# Tuning a helical minibinder against a DUF4417 protein

An arginine stands at one end of the binding site on this DUF4417 domain-containing protein from Coriobacteriia, offering both a positive charge to pair with and a long side chain to lean against. Beside it lies a nonpolar patch of phenylalanine, proline and leucine. The binder is a 64-residue minibinder with two helices.

Target sequence: MPIPTRWSPAFQQRIKRYATCRQKRTSMPSLSAYDVWHTRYYHGATYAGDYEMPIIQGTDKVPDQLIRFSDSRSPKRNNTDAWVVPYEHDTQIERVWNNAFKYEPSLLEHPGIISWDFSMYRNMPFGLQLWNCFRGRLLGSLHERLGGECIPNLRPTDSRGLLYSFDGLPTEASIAMGTLGNLINPDDRVFFKRFVNEAVKRLRPKNIIVYGRAPEQFFHTAYEAGVNVISFPTQAEIAHSRIEEAV

Starting binder: NEKYKKIISGLRKKIKIVMQQLDDNENNPDDGLTPEQRAQRKDALEQIMIVLLKQTQKYKKKLQ

Predicted structure:
């Protein structure tokens, strides 16, 4: 029904064959009015590790510019030369989880994305850590499967996060992380340093993209390993700079 | 590479149409569709979108 009849017969047949073939190859439930699992996101995904994390192929590129997802939605504030980043309130990035194909046409006009940073915190139940890591990776892998580029986001939680956080991620490539709020609490600071050390050991990244400040004490092991640590200012940091300049 | 630019332009026009249809399907509760029919329409539009997006990226890479 939604396939316009005036499109070429060959193109209509390609769409129908793709849909029929993909549906027959999966054991996932057929779509229903209330598909809360978003089964279309899984099509063609591959997984790694004991917790079956979606594989992100990744890239060794370094973004020249970053833009928050919410700003990319504004025609006035958008910048299609920038990489789209997820470092904002979950209410914004949950929009992508709820309806990825509404946003992917716009996302694919950018040079790439940093994968989605659904909230995880110290002592969060392990199942919820796994779920939020999984769905962030799933959407990042979907962007790649649609022909886009993705730098995986890593988010420290607690020591149990070391069991799943590096599964399905590329080696000798770019990774990303945010430091917003992660370095206030002393226990979070201790684990943050440990998490960065493990990321360097396990992934041997060429580049670490940091949204926010990158204090040398927390990235020391990365610097010693010759990792290119690149910090970008947050929106709050940019706003504070502009206020100080106006004074 | 004018051939590829023309193909990409045509695909982007189709993407824009499908995006509008997805938006209408989500935001038009008075169109008489049942929840099941609305979900089926969304699924079909998403399948079309996947094909359009993959084809667009394929030709964009050929321009590079």
């Amino acid at each position: 029904m939604p396939i316009p009849t005036r499109w070429s017969p060959a193109f209509q047949q390609r769409i129908k064959r793709y849909a029929t073939c993909r549906q027959k190859r999966t054991s996932m439930p057929s779509l229903s009015a209330y598909d809360v699992w978003h089964t279309r996101y899984y099509h063609g995904a591959t997984y790694a590790g004991d917790y079956e994390m979606p594989i992100i192929q990744g890239t060794d590129k370094v973004p020249d510019q970053l833009i928050r997802f919410s700003d990319s939605r504004s025609p006035k504030r958008n910048n299609t030369d920038a990489w789209v980043v997820p470092y904002e309130h979950d209410t914004q990035i949950e929009r992508v989880w709820n309806n990825a194909f509404k946003y992917e046409p716009s996302l694919l006009e950018h040079p790439g994305i940093i994968s989605w940073d659904f909230s995880m915190y110290r002592n969060m139940p392990f199942g919820l850590q796994l779920w939020n890591c999984f769905r962030g990776r799933l959407l990042g892998s979907l962007h790649e499967r649609l022909g886009g580029e993705c730098i995986p986001n890593l988010r420290p939680t607690d020591s149990r996060g070391l069991l799943y956080s590096f599964d399905g991620l590329p080696t000798e490539a770019s990774i990303a992380m945010g430091t917003l709020g992660n370095l206030i609490n002393p226990d979070d600071r201790v684990f943050f340093k440990r998490f960065v050390n493990e990321a360097v050991k396990r992934l041997r990244p060429k580049n670490i993209i940091v949204y926010g400040r990158a204090p040398e004490q927390f990235f020391h092991t990365a610097y010693e390993a010759g990792v290119n640590v690149i910090s970008f200012p947050t929106q709050a940091e940019i706003a504070h700079s502009r206020i100080e300049e106006a004074v | 590479n004018e051939k590829y630019k023309k193909i990409i332009s045509g695909l982007r026009k189709k993407i824009k149409i499908v995006m509008q249809q997805l938006d209408d399907n989500e935001n038009n509760p008075d169109d008489g569709l049942t929840p099941e029919q609305r979900a089926q329409r969304k699924d079909a539009l998403e399948q079309i979108m996947i094909v359009l997006l993959k084809q667009t990226q394929k030709y964009k890479k050929k321009l590079q």

The arginine is target R40, and the patch comprises target F101, P105, L108 and L146. Each round edits the reference, meaning the best binder so far, and is compared with it. All structures and effects on binding described here come from computational prediction, not from experiment.

## Round 1: L45P

Following L45P, the complex shows greatly impaired predicted binding. Binder L45 has no stable target contact, yet the variant cannot be placed reliably. Proline lacks the backbone hydrogen a helix needs, so it probably distorts helix 2, which supplies most of the interface. The starting binder remains the reference.

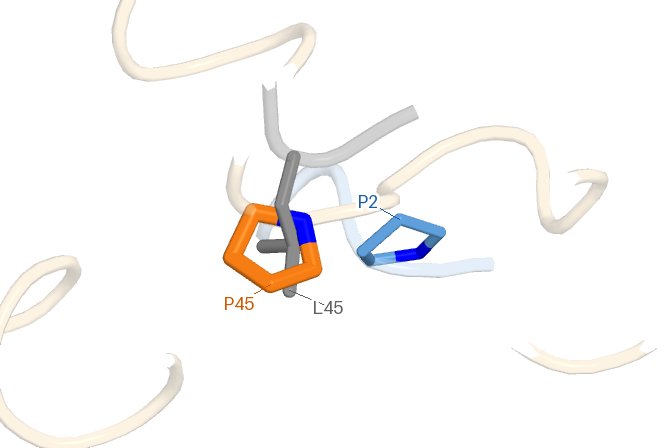
L45P overlaid on the reference pose near target P2, with the old side chain gray, the new one orange and target residues blue. In every panel, a dashed line is a polar contact in that particular model; the discussion ignores those that don't recur across predictions.

## Round 2: E26Q+K61A

E26Q+K61A is predicted to strongly disfavor complex formation. In the reference, binder E26 hydrogen-bonds to target N99, and binder K61 to the backbone of target G147. The variant has no dependable pose and is dropped. Alanine cannot replace the lysine's bond, but the two edits' effects cannot be separated.

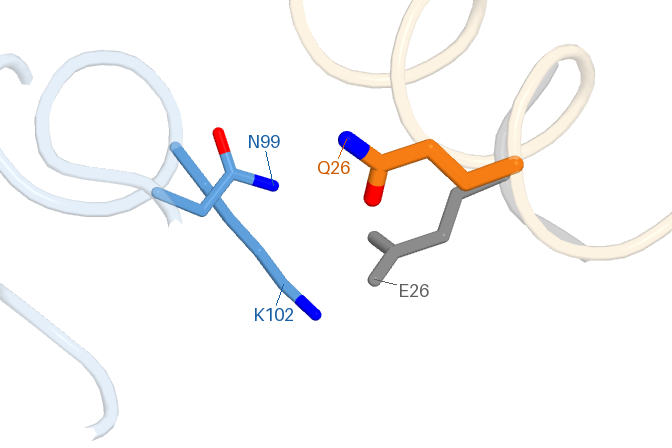
E26Q overlaid on the reference pose, beside target N99 and K102.

## Round 3: V18P+M19V+E46H

V18P+M19V+E46H is worth a look, because it severely impairs modelled binding. Binder V18 only grazes target W7, while binder M19 and E46 rest on target P105 and F101. No convincing complex emerges after the edits, and the reference stays. A proline inside helix 1 is a natural suspect, though either other edit could contribute.

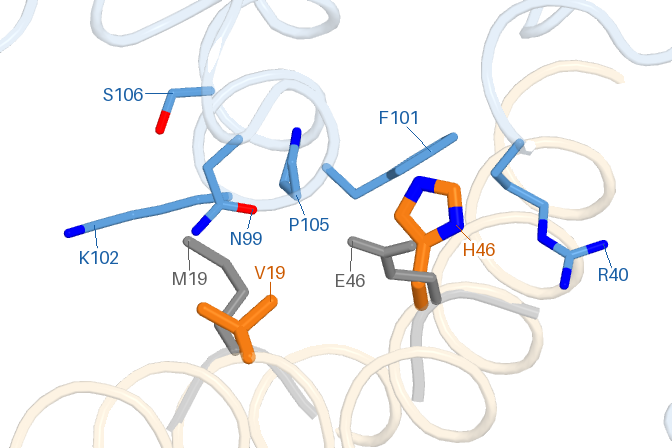
M19V and E46H overlaid on the reference pose, near target R40, F101 and P105.

## Round 4: V51I+Q57L

Following V51I+Q57L, the complex shows improved predicted binding. Binder I51 keeps the valine's contacts with target I15 and Y18 but leaves F11. Binder L57 still touches target G147, without the glutamine's backbone hydrogen bond there or its packing against target L108.

Elsewhere, binder L22 and D23 settle against target K102, while the salt bridge from binder R12 to target E109 is among the contacts lost. This trade does not clearly explain the gain. Both edits enter the new reference.

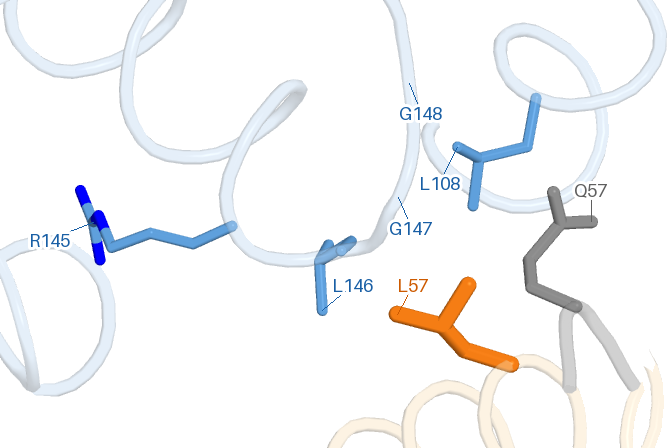
Q57L beside target L108, L146 and G147.

## Round 5: E26K+K42H+K54E

E26K+K42H+K54E is expected to heavily disfavor complex formation. In the reference, binder E26 bonds to target N99 and pairs with K102, binder K42 bonds to the backbone of target N98, and binder K54 lies near the like charge of target R22. The variant has no trustworthy placement and is set aside. Glutamate at 54 should relieve one repulsion, but lysine at 26 may create another with target K102.

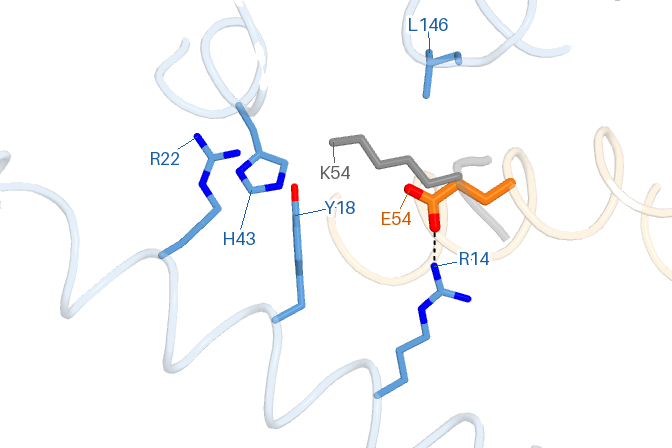
K54E with target Y18, R22 and L146.

## Round 6: M19S+K54Q+L57Q

M19S+K54Q+L57Q merits a look, because it hardly moves predicted binding. Binder S19 barely reaches target P105, where methionine packs. Binder Q54 replaces the charge near target R22 with a hydrogen bond to the R145 backbone and packing on L146. Binder Q57 regains target L108 and the bond to G147.

The pose shifts, and binder L22 and D23 leave target K102. Gains and losses plausibly cancel, and the reference is unchanged.

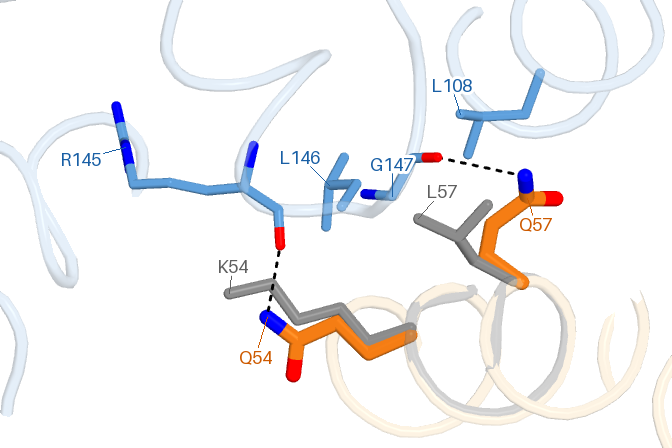
L57Q and K54Q near target L108, R145, L146 and G147, with the old binder overlaid on the new pose.

## Round 7: M19S+D43E

Following M19S+D43E, the complex shows impaired computed binding. Binder E43 keeps the aspartate's salt bridge to target R40 and adds packing against it. Binder S19 gives up target P105 and only brushes K102. Losing methionine's nonpolar bulk may be the cost, here without the possible compensation of round 6. Neither edit is kept.

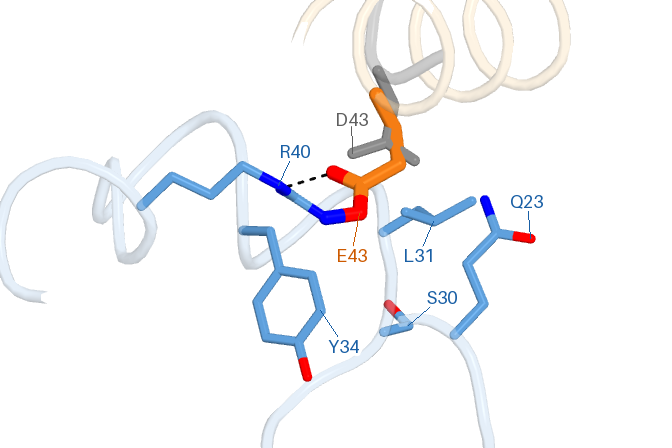
D43E with target L31, Y34 and R40.

## Round 8: A44E+M49L+K54Q

A44E+M49L+K54Q is predicted to sharply disfavor complex formation. In the reference, binder A44 touches target P2, binder M49 covers target F101 and P105, and binder K54 sits near target R22. The variant yields no reliable pose and is discarded. A larger, charged residue may fit poorly at 44, although that edit is never tested alone.

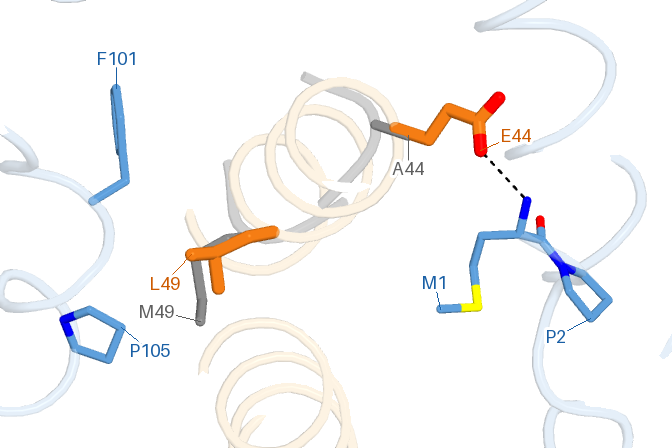
M49L and A44E with target M1, P2, F101 and P105.

## Round 9: L22I+Q47M+L57V

L22I+Q47M+L57V deserves attention, because it weakens modelled binding. Binder L22 lies against target F101 and K102, whereas I22 only skims target N99 and F101. Binder M47 retains the glutamine's contacts with target A19 and R40, and binder V57 touches target L108 as well as G147.

As the pose shifts, binder E26 loses its salt bridge to target K102, and binder K42 its bond to target N98. Loosening here may outweigh the contacts gained elsewhere. The reference holds.

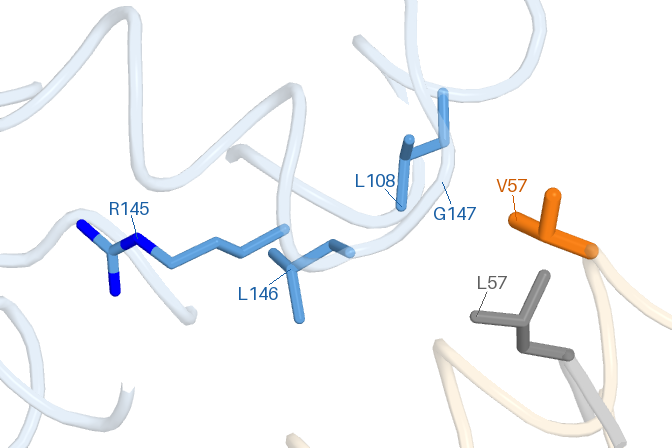
L57V beside target L108, L146 and G147.

## Round 10: I17W+Q40T+E46I

Following I17W+Q40T+E46I, predicted binding falls steeply. Beforehand, binder I17 grazes target R6, binder Q40 has no consistent partner, and binder E46 lies against target R40 and F101. Afterward there is no credible pose, so the reference stays. Tryptophan's bulk or the loss of an acid beside target R40 could be responsible.

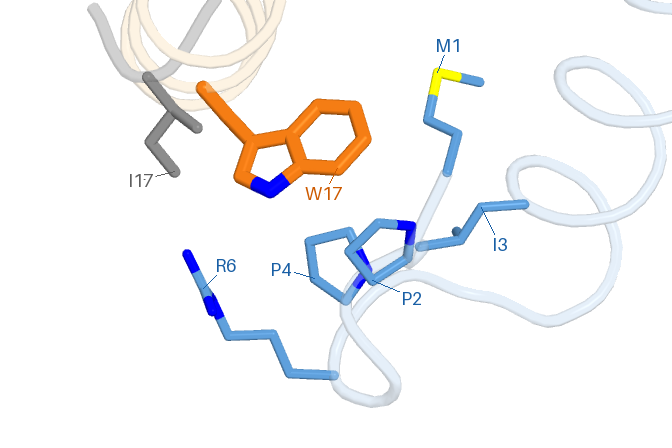
I17W near target I3, P4 and R6.

## Round 11: K42R+M49L+L57Q

K42R+M49L+L57Q is expected to favor complex formation. Binder position 42 moves its hydrogen bond from the backbone of target N98 to that of S32, and the new arginine lies against target R40 despite their like charges. Binder L49 covers target F101 and P105 as methionine does, and binder Q57 touches target L108 alongside G147.

In the shifted pose, binder E46 forms a salt bridge with target R40, and binder R12 with target E109. Binder M19 replaces L22 and D23 against target K102. The new charge pairs may explain the gain, but no single edit can be credited. All three enter the reference.

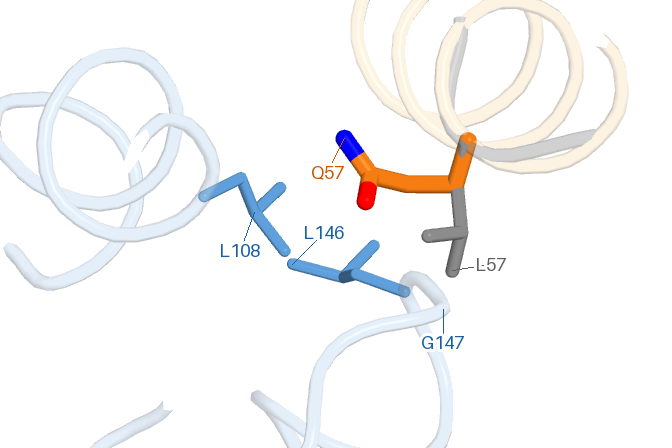
L57Q near target L108, L146 and G147, with the old binder overlaid on the new pose.

## Round 12: I50R

I50R is instructive, because it greatly impairs predicted binding. Binder I50 nestles against target F101 and L146, while R50 meets target A19 in a different pose altogether. The nonpolar patch probably cannot accommodate a long, charged side chain. Isoleucine stays.

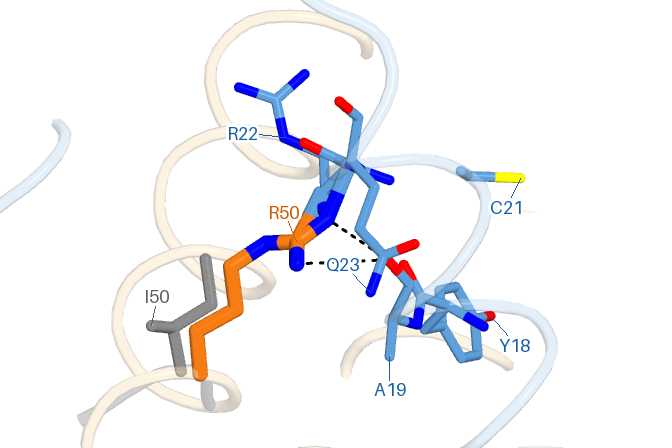
I50R near target Y18, A19 and R22, with the old binder overlaid on the new pose.

## Round 13: R12A+I15V

Following R12A+I15V, the complex shows much weaker modelled binding. Binder R12 pairs with target E109, but alanine finds no lasting partner. Binder I15 rests on target P105, whereas valine meets target M1 in a different pose. Trimming both side chains may remove what holds helix 1 in place. Neither edit is carried forward.

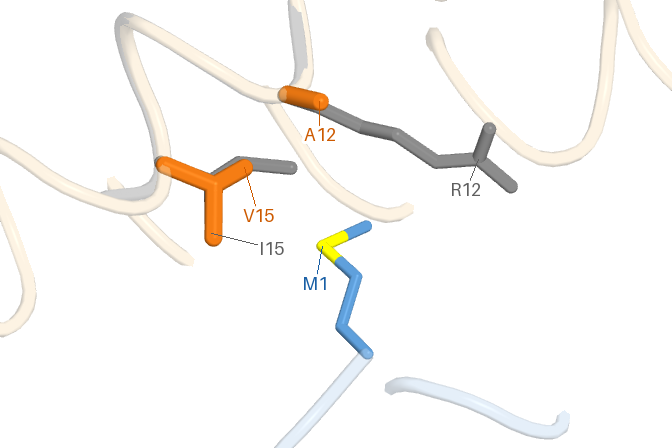
I15V and R12A with target M1, the old binder overlaid on the new pose.

## Round 14: E26Y+Q57G

E26Y+Q57G is predicted to strongly disfavor complex formation. Binder E26 now only brushes target N99, while binder Q57 lies against target L108 and G147. The variant cannot be positioned with confidence, and the reference stands. Glycine removes that packing and tends to destabilize helices, though the tyrosine may also matter.

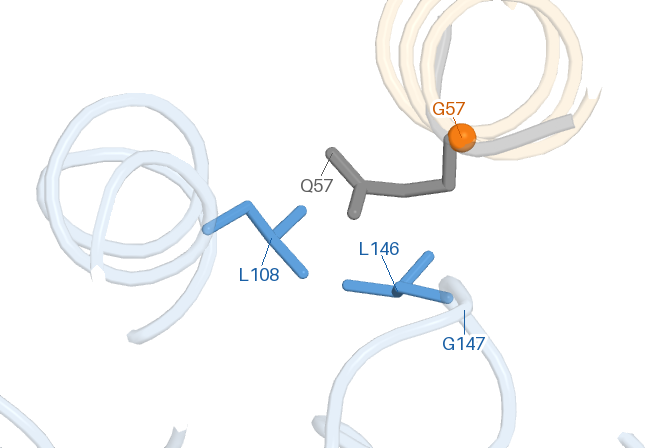
Q57G overlaid on the reference pose, beside target L108, L146 and G147.

## Round 15: K54Q

K54Q is worth a look, because it improves predicted binding. Binder Q54 keeps the lysine's packing on target L146 and adds a hydrogen bond to the backbone of target R145. The neutral amide likely suits this spot, where a nonpolar side chain adjoins an accessible backbone. The variant becomes the reference.

The same edit appears in rounds 6 and 8, where companion edits or the different reference may mask its benefit.

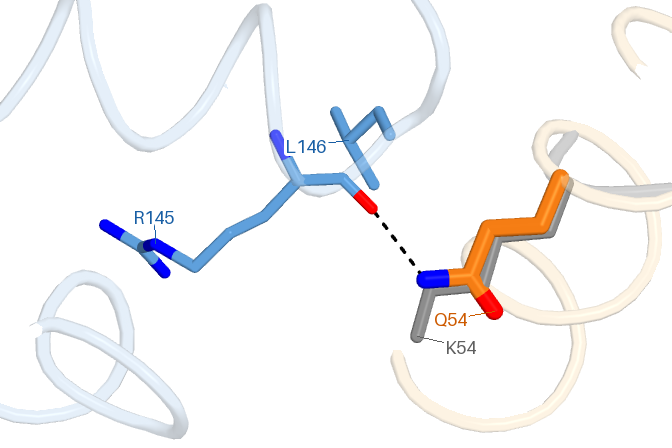
K54Q beside target R145 and L146.

## Round 16: A39L

Following A39L, the complex shows essentially unchanged predicted binding. Binder A39 touches target S32, and leucine reaches target L31 instead. The pose shifts, letting binder R42 contact target L31 and pair with D35. These added contacts bring no clear benefit, so alanine stays.

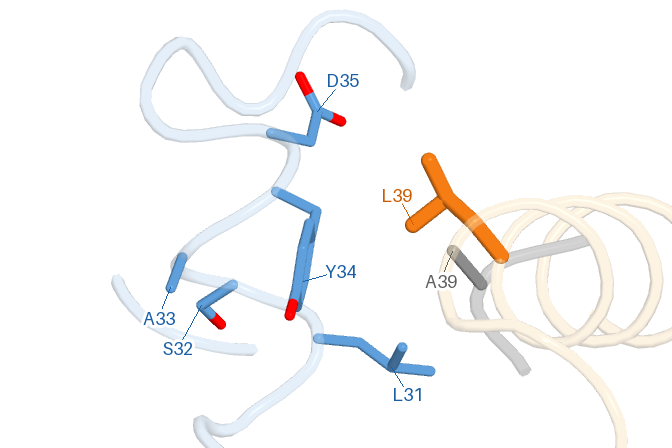
A39L near target L31, S32 and D35.

## What the predictions favor

The best design overall comes from round 15. It carries K42R+M49L+V51I+K54Q, with position 57 back at its original glutamine. Its predicted binding is far better than that of the start, and its interface is confidently modelled.

Final binder: NEKYKKIISGLRKKIKIVMQQLDDNENNPDDGLTPEQRAQRRDALEQILIILLQQTQKYKKKLQ

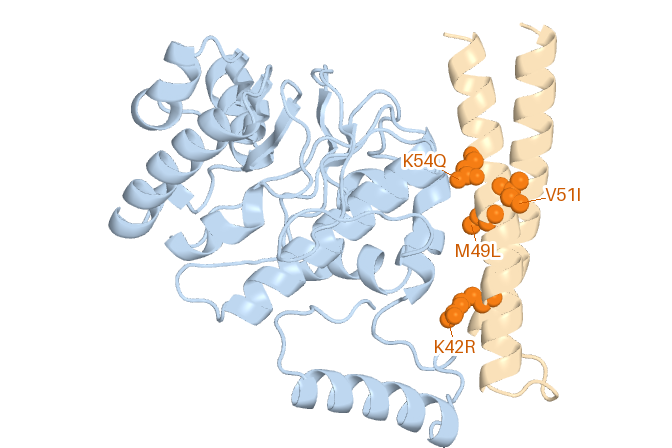
The final complex, with the target pale blue, the binder pale orange and side chains that differ from the start as orange spheres.

The predictions favor a nonpolar center: binder L49, I50 and L53 cover the target's F101, P105, L108 and L146 patch, with binder I15 and M19 closing on target P105. Complementary charges flank it, with binder E46 facing target R40, and binder R12 and K60 facing target E109. Binder R42 also leans on target R40, while position 39 accepts alanine or leucine.

Toward the end of helix 2, the models favor hydrogen-bond donors that reach the target's backbone. Binder Q54, Q57 and K61 bond to target R145, L108 and G147 respectively, and glutamine at 54 has the most direct support.

The clearest things to avoid are proline within a helix and arginine at binder position 50. Combined edits also suggest, less firmly, keeping the acid at 46 and avoiding much shorter side chains at 12, 19, 57 and 61.